# Side-chain replacements in a minibinder against a HAD family phosphatase

The site on this HAD family phosphatase, from a Lachnospiraceae bacterium, poses a problem of mixed chemistry. Acidic side chains, basic ones and exposed hydrocarbon lie close together across its helices and a neighboring loop, and an 86-residue minibinder has to meet them all with two helices. Nothing here has been measured: every structure and every effect is a prediction.

Target sequence: MWKELLDNTEAVLFDLDGTVVDSMWIWKDIDIEYFKKCGIDLPPAYQKEIEGLSFYETAVYTHDNYIPWVSVETLMDDWNEMAFEYYANTVKTKDYVREFLEYLRSREFKIGIVTSNSRILCHTTLKNNGLLGYFDCIITGETEGAGKPFPDVYINCARGLGVSCDKCLVFEDLVNGIIAGNRAGMTTVAIYDEYSKYQWDEKCSIADYNIMSYKEIADEVSCP

Starting binder: DEREFRQFFRALKMMLRLFRKYKREGNERLKEQAYETAKDLLEDAAENGFLTEEEIEEVEEVEDYDEVEELVERVVEDMERRLRRR

A model of the two together, with the target as the first chain:
């Protein structure tokens, strides 16, 4: 199954957080600390309200609804500063993603990252996990523009790689990311992530394929 | 493209803030990691055509962290001027 799908694929595009790296858990701690610095307890619904938003969209939302006395740019700067150590040293890869990336490289696939996160955090965690060199194009979420679930970021990545959208395979761990890939006209694969497991049934219903782990693909492509 | 230019500008500016933070804190490991990230960002900016020919040559030649910091400062200043011309 996976060998046939990949035979019709020219580029593979990955979300970062929850898809390539196990990082979804970090932001609760950062958000608690940041709101406390602002004299506010973290609102119970905050994490759910921002889920799937880009770095920039999260900053706008937080400014408009909770912390209007801190500019959007300052929010993003402060979050980058607080998160840098985590992404540099604590974040680890998702199981078997390195093996899958190595396979893709050996077959000369174009490989991209399409993340809602900042460029700094994306680069540092990919570098420190030894993955940065696998990616031919990196699209990030810290500037103005249509974020997921709009298809623009995925279309832009395909354009940057010089590959038609219908030849792209997308790995995503959130509903909004899967919708973005679908709207871009790409084949979508939902990957399981513990932190968003409550969405799993919906993800499987809207994605073209699903995996619990990259091991499922790595095991098939390494068989003679 | 203009969005990517602004992304790189903002990212490199943030690296200057991280350099300052980790030097002040005496955190040698995070300081070194910030320098490595900044060099990777400069290389990416060069590949995307956002640096001048002179800046690209400097990125290729820089080896120590003080040189990385000085180069980031100059690149950020140059990018800021280019953004203001609009």
């Amino acid at each position: 199954m996976w060998k046939e799908l990949l035979d019709n694929t020219e580029a593979v595009l990955f979300d970062l957080d929850g898809t390539v790296v196990d990082s979804m858990w970090i932001w609760k701690d950062i958000d608690i600390e940041y709101f406390k610095k602002c004299g506010i307890d973290l609102p119970p619904a905050y994490q759910k309200e921002i889920e799937g938003l880009s770095f920039y969209e999260t900053a706008v939302y937080t400014h408009d609804n909770y912390i209007p006395w801190v500019s959007v740019e300052t929010l993003m700067d402060d979050w980058n500063e607080m998160a840098f150590e985590y992404y540099a040293n604590t974040v680890k890869t998702k199981d078997y993603v390195r093996e899958f990336l190595e396979y893709l490289r050996s077959r000369e696939f174009k490989i991209g990252i399409v993340t809602s996160n900042s460029r700094i955090l994306c680069h540092t965690t990919l570098k420190n996990n030894g993955l940065l060199g696998y990616f031919d194009c990196i699209i990030t979420g810290e500037t103005e523009g249509a974020g997921k679930p709009f298809p623009d970021v995925y279309i832009n990545c395909a354009r940057g790689l010089g590959v038609s959208c219908d030849k792209c395979l997308v790995f995503e761990d959130l509903v909004n990311g899967i919708i973005a890939g679908n709207r871009a006209g790409m084949t979508t694969v939902a990957i399981y992530d513990e932190y968003s497991k409550y969405q799993w049934d919906e993800k499987c219903s809207i994605a073209d394929y699903n995996i619990m782990s990259y091991k499922e693909i790595a095991d098939e492509v390494s068989c003679p | 493209d203009e969005r990517e230019f602004r992304q790189f500008f903002r990212a490199l500016k943030m690296m200057l803030r991280l350099f300052r933070k980790y030097k002040r804190e005496g955190n040698e490991r995070l300081k070194e990691q910030a320098y490595e990230t900044a060099k990777d960002l400069l290389e990416d900016a060069a590949e995307n055509g956002f640096l001048t020919e002179e800046e690209i040559e400097e990125v290729e030649e820089v080896e120590d962290y003080d040189e990385v910091e000085e180069l980031v400062e100059r690149v950020v200043e140059d990018m800021e001027r280019r953004l203001r011309r609009r």

Replacements are always in the binder, and each mutant is built on, and compared with, the best design so far.

## L30E + E36D

The L30E + E36D pair is predicted to be very harmful. On binder helix 2, Leu30 rests against the target's Phe84 and Glu85, whereas Glu30 brings a negative charge near Glu85. Binder Ala34 and Thr37 also lose Phe84. Position 36 only grazes target Lys127 with either acid, so repulsion and lost packing at position 30 are the likelier causes.

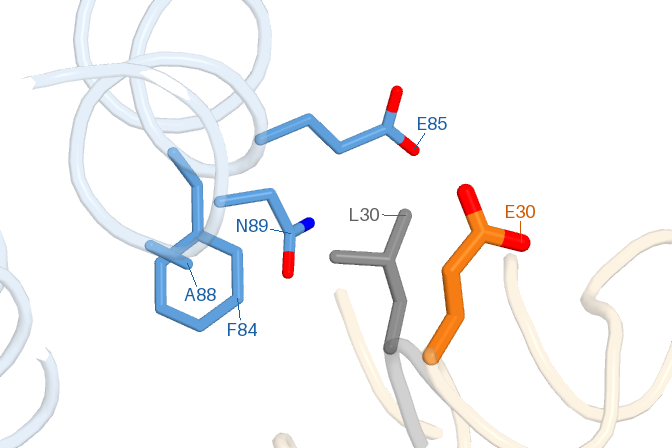
L30E beside target Phe84 and Glu85, with the old side chain gray, the new one orange and target residues blue. Only one of the repeated predictions is pictured each time, with dashes for its possible hydrogen bonds; some don't hold up in repeat predictions, and the text doesn't count them.

## K21E + R29Y

With K21E + R29Y, the mutant is expected to be a far weaker binder. Lys21, on helix 1, originally lies against target Glu81, and Arg29, on helix 2, hydrogen-bonds to target Asn89. The mutant has no reliable modelled placement, so its contacts are unknown. An acid facing Glu81 is a plausible liability, though the tyrosine may contribute.

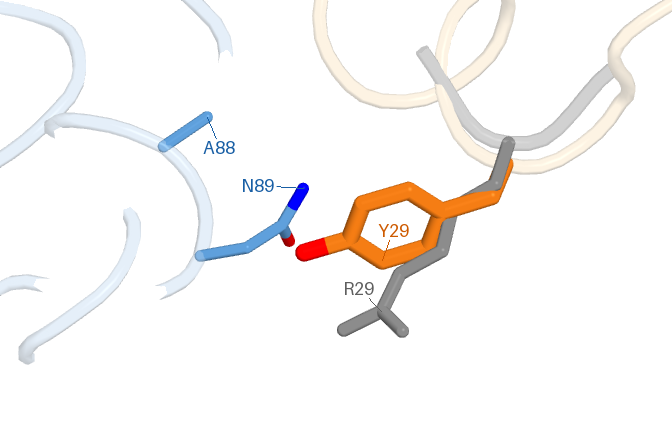
R29Y near target Ala88 and Asn89, with the mutant superimposed on the earlier design's pose.

## Q7Y + D44T

Q7Y + D44T is predicted to be strongly harmful. Gln7, on helix 1, hydrogen-bonds to target Arg119 and Thr140, while the bulky Tyr7 merely leans on Arg119. On helix 2, Thr44 gives up the hydrogen bond from Asp44 to target His123 and finds no lasting partner. Either loss of polar anchoring could matter.

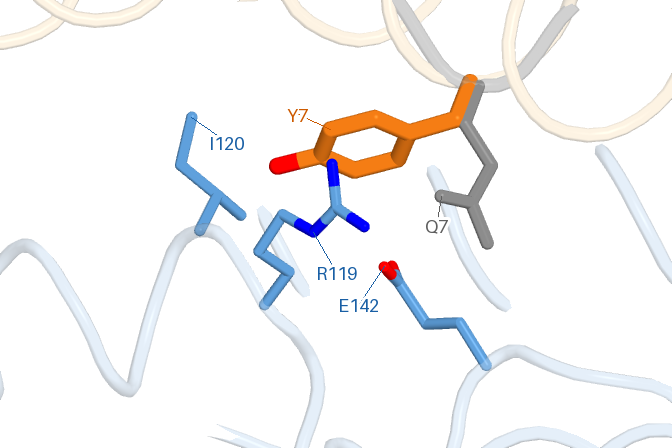
Q7Y with target Arg119, Ile120 and Glu142, the old binder superimposed on the new pose.

## Q7D + L18V

A weaker binder is expected from Q7D + L18V. Asp7 forms a salt bridge with target Arg119 and still bonds to Thr140, but its charge sits near Glu142. Further along helix 1, Val18 keeps target Phe84 yet no longer reaches Glu81 as leucine does, and binder Leu30 and Ala34 lose Phe84. Repulsion and thinner packing may together outweigh the salt bridge.

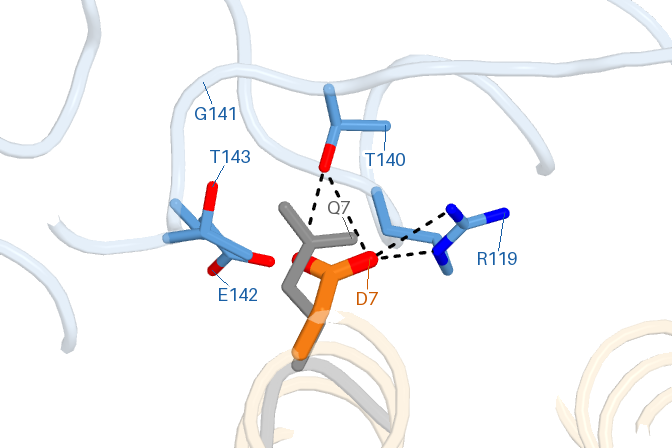
Q7D among target Arg119, Thr140, Glu142 and Thr143.

## E4R + M14R

The combination E4R + M14R is predicted to be very harmful. Position 4, early in helix 1, goes from brushing target Ile139 to having no stable contact. Met14 lies across target Asp77, Asn80, Glu81 and Ile120; Arg14 pairs with Asp77 but leaves Ile120. Binder Gln7 also loses hydrogen bonds to Arg119 and Thr140, suggesting that the arginines disturb how the helix sits.

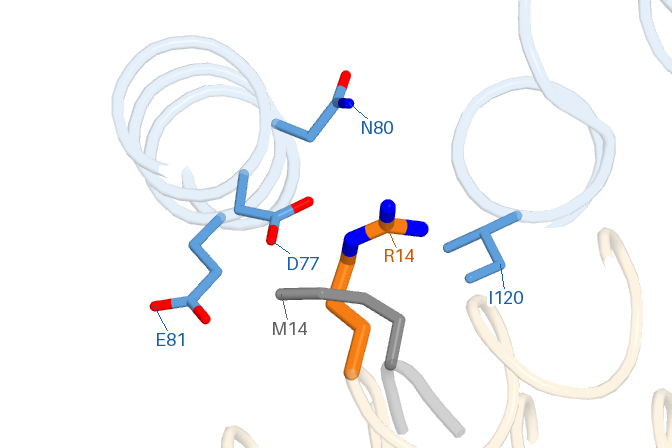
M14R with target Asp77, Asn80, Glu81 and Ile120.

## D40S + L41I

D40S + L41I is predicted to be helpful. On helix 2, Asp40 forms a salt bridge with target Lys127 and touches Leu132, whereas the smaller Ser40 hydrogen-bonds to His123. Ile41 keeps leucine's contacts with target Arg119 and His123 and adds Ile120, and binder Gln33 gains Phe84. Better nonpolar fit may explain the gain, although neither replacement is tested alone. Both are carried forward in the new best design so far.

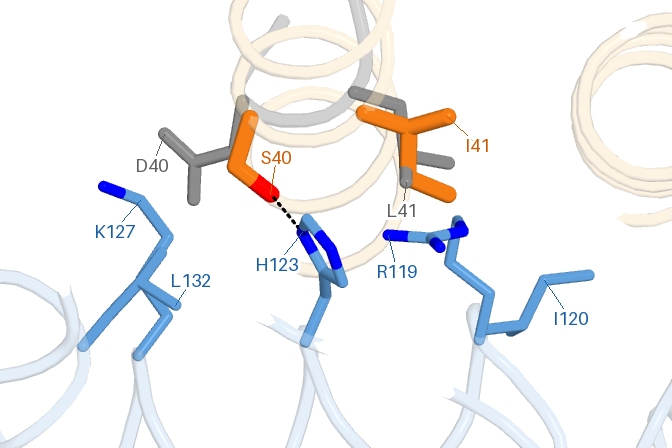
D40S and L41I with target Arg119, Ile120, His123, Lys127 and Leu132.

## Q7T + R10N

Q7T + R10N is predicted to be harmless, with no clear gain. Thr7 retains glutamine's hydrogen bond to target Arg119 but not those to Thr140 and Thr143. A helical turn away, Arg10 lies against target Glu73, while Asn10 only skims Glu142 and Thr143. A new salt bridge from binder Glu4 to Arg119 may compensate. The pair is not kept.

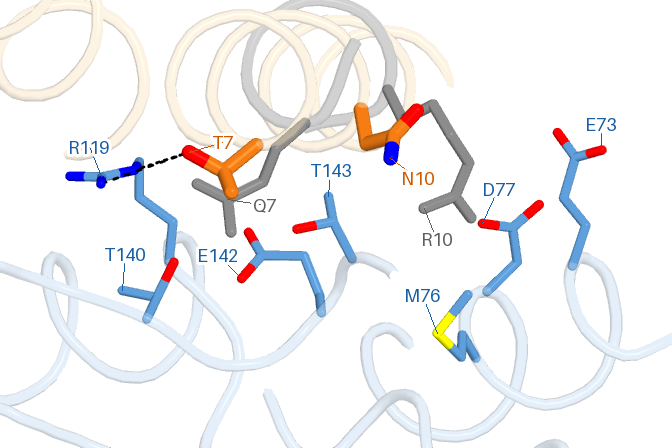
Q7T and R10N near target Glu73, Arg119, Thr140, Glu142 and Thr143.

## Q7S + M14Q

The Q7S + M14Q mutant is expected to be a stronger binder. Ser7 hydrogen-bonds to target Arg119 and Thr140, as glutamine does, and trades the bond to Thr143 for one to Glu142. Gln14 exchanges methionine's broad packing for a hydrogen bond to target Asn80. Binder Glu4 pairs with Arg119, and Arg3 shifts to target Gly145 and Ala146. A compact hydroxyl seems to suit this mixed-charge spot, though the credit belongs to the pair. Both replacements join the best design so far.

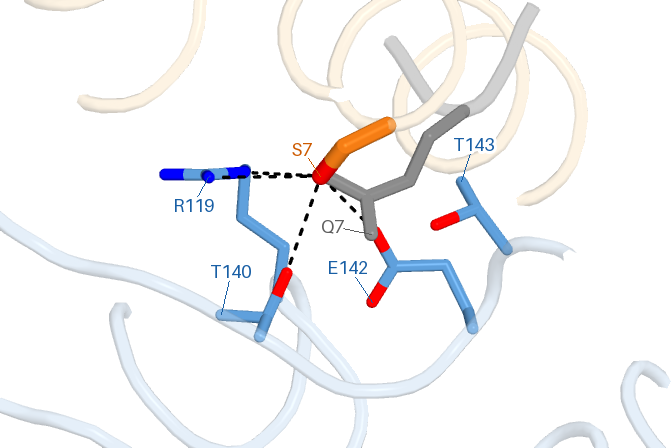
Q7S with target Arg119, Thr140, Glu142 and Thr143.

## S7A + A11R

For S7A + A11R, the predicted effect is severely harmful. Lacking a hydroxyl, Ala7 loses serine's hydrogen bonds and hardly meets target Thr143. On the same helix, Ala11 sits against target Arg119; Arg11 reaches Ile120 and forms a salt bridge with Glu142, but sets its positive charge beside Arg119. The binder's Glu4 loses its pairing with Arg119 too. Missing hydrogen bonds and repulsion are both credible causes.

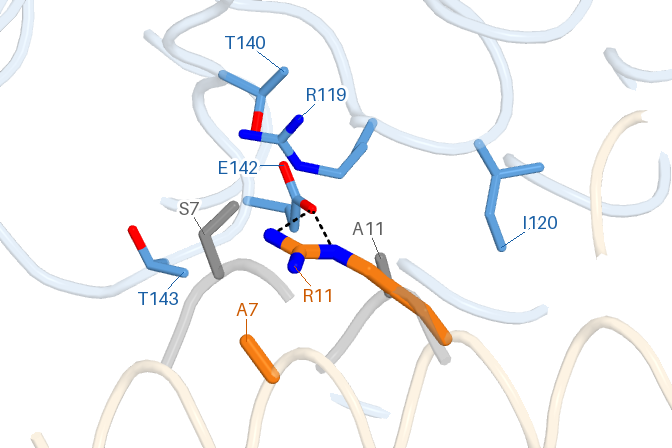
S7A and A11R around target Arg119, Ile120, Thr140 and Glu142.

## R3E + R10V

R3E + R10V comes out as harmless in the prediction. Arg3, at the start of helix 1, touches target Gly145 and bonds to the Ala146 backbone, whereas Glu3 makes only glancing contact. Val10 gives up arginine's bond to the Glu142 backbone and its salt bridge with Glu144, resting instead on Glu142 and Thr143. These polar links appear dispensable, perhaps because water competes for them. Neither replacement is retained.

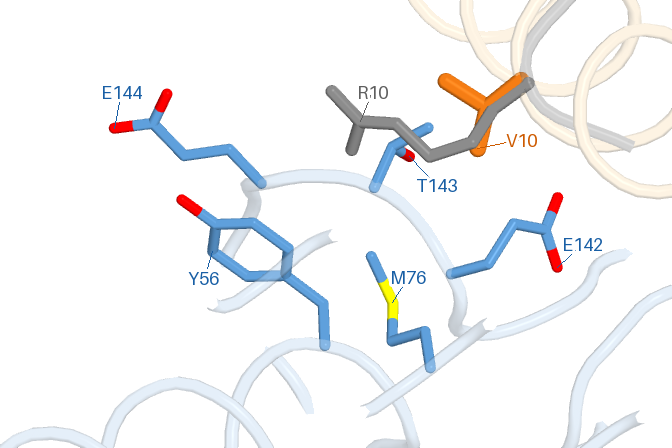
R10V beside target Glu142, Thr143 and Glu144.

## R3E + Q14A

Pairing R3E with Q14A is predicted to be harmless. Here Glu3 hydrogen-bonds to target Thr143 and the Gly145 backbone, at the price of lying near acidic Glu144. Ala14 loses the bond to target Asn80 and scarcely touches its surroundings. That bond thus seems inessential, which hints that Ser7 matters more in the earlier gain. The best design so far is unchanged.

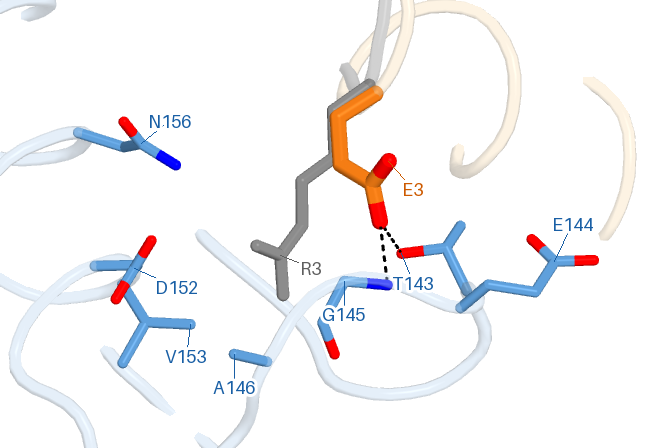
R3E near target Thr143, Glu144, Gly145 and Ala146.

## M15E + R17K

A much weaker binder is expected with M15E + R17K, both on helix 1. Met15 covers target Ile120, and Arg17 forms salt bridges with target Asp77, Asp78 and Glu81. The mutant cannot be placed with confidence. Glutamate would be a poor partner for isoleucine, and lysine may span the acids less well than arginine's broad guanidinium group, but these effects cannot be separated.

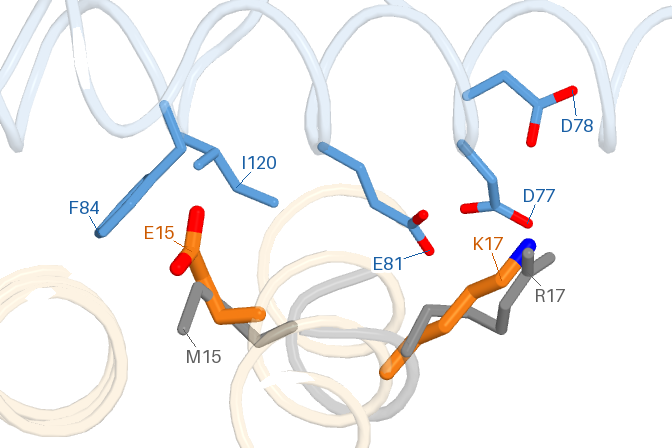
M15E and R17K near target Asp77, Asp78, Glu81 and Ile120, with the mutant superimposed on the earlier design's pose.

## R3W + S40Y

R3W + S40Y is predicted to be harmful. Trp3 lies on target Glu144 and Gly145 without arginine's bond to Ala146. Tyr40 leaves target His123, bonding to Lys127 and touching Leu132, much where the original aspartate reaches. Binder Glu4 loses Arg119 and Glu36 loses Lys127. The rings find contacts of their own, but their bulk may unsettle others.

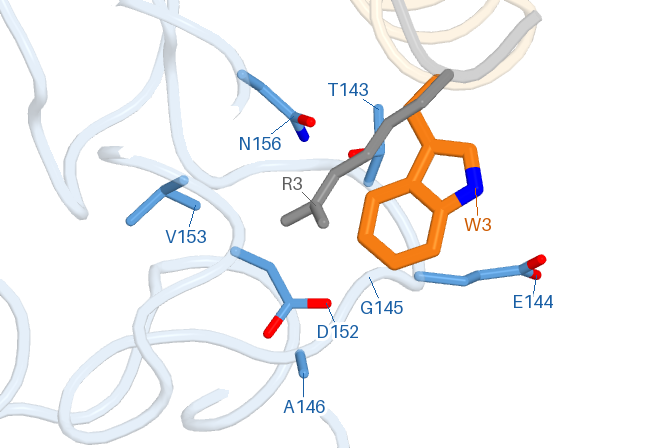
R3W beside target Glu144, Gly145 and Ala146.

## Q14R + I41D

The Q14R + I41D mutant is expected to be a far weaker binder. Gln14 bonds to target Asn80 and Ile41 nestles against Arg119, Ile120 and His123, but no trustworthy arrangement emerges for their replacements. Aspartate would put a charge against Ile120, which is probably costly. Arg14 also appears in an earlier, much poorer mutant, so it may share the blame.

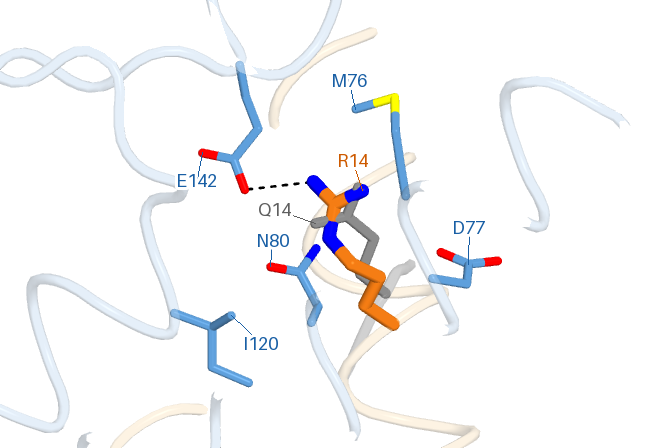
Q14R near target Asp77, Asn80 and Ile120.

## F8H + R10Q

F8H + R10Q is predicted to be harmless. On helix 1, His8 lies against target Arg119 as Phe8 does, suggesting that either flat ring serves. Gln10 drops arginine's polar links to target Glu142 and Glu144 and rests on Glu142 and Thr143. With no clear benefit, the pair is not adopted.

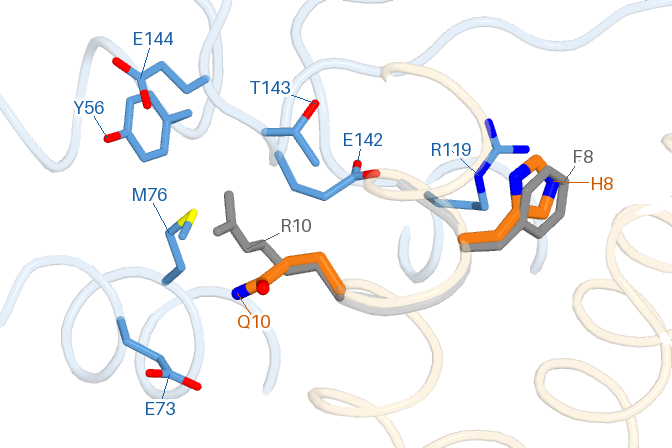
F8H and R10Q with target Arg119, Glu142, Thr143 and Glu144.

## The resulting design

The best design overall carries Q7S + M14Q + D40S + L41I. It is expected to be a stronger binder than the starting design, and its interface is modelled with confidence.

Final binder: DEREFRSFFRALKQMLRLFRKYKREGNERLKEQAYETAKSILEDAAENGFLTEEEIEEVEEVEDYDEVEELVERVVEDMERRLRRR

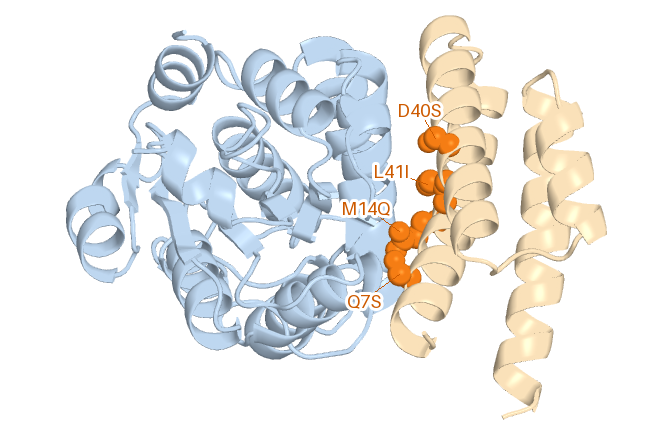
The final complex, with the target pale blue, the binder pale orange and side chains that differ from the start as orange spheres.

## What this target wants

The predictions favor nonpolar cover for the target's Phe84 and Ile120, supplied by binder Met15, Leu18, Leu30 and Ile41. They favor serine at binder position 7, bonding to target Arg119, Thr140 and Glu142, and serine at 40, bonding to His123. Binder Arg17 and Lys21 complement the acidic helix around target Glu81, while Asp44 meets Arg119 and His123.

Binder positions 3, 8, 10 and 14 appear more permissive: glutamate is tolerated at 3, histidine at 8, asparagine, valine or glutamine at 10, and alanine at 14.

Because the replacements come in pairs, the warnings are inferences. The predictions argue against acids at binder positions 7, 15, 21, 30 and 41, arginine at 11 or 14, bulky rings at 3, 7 or 40, and loss of hydrogen bonding at 7. A new salt bridge is not enough on its own here, since several mutants gain one and are still expected to bind more weakly.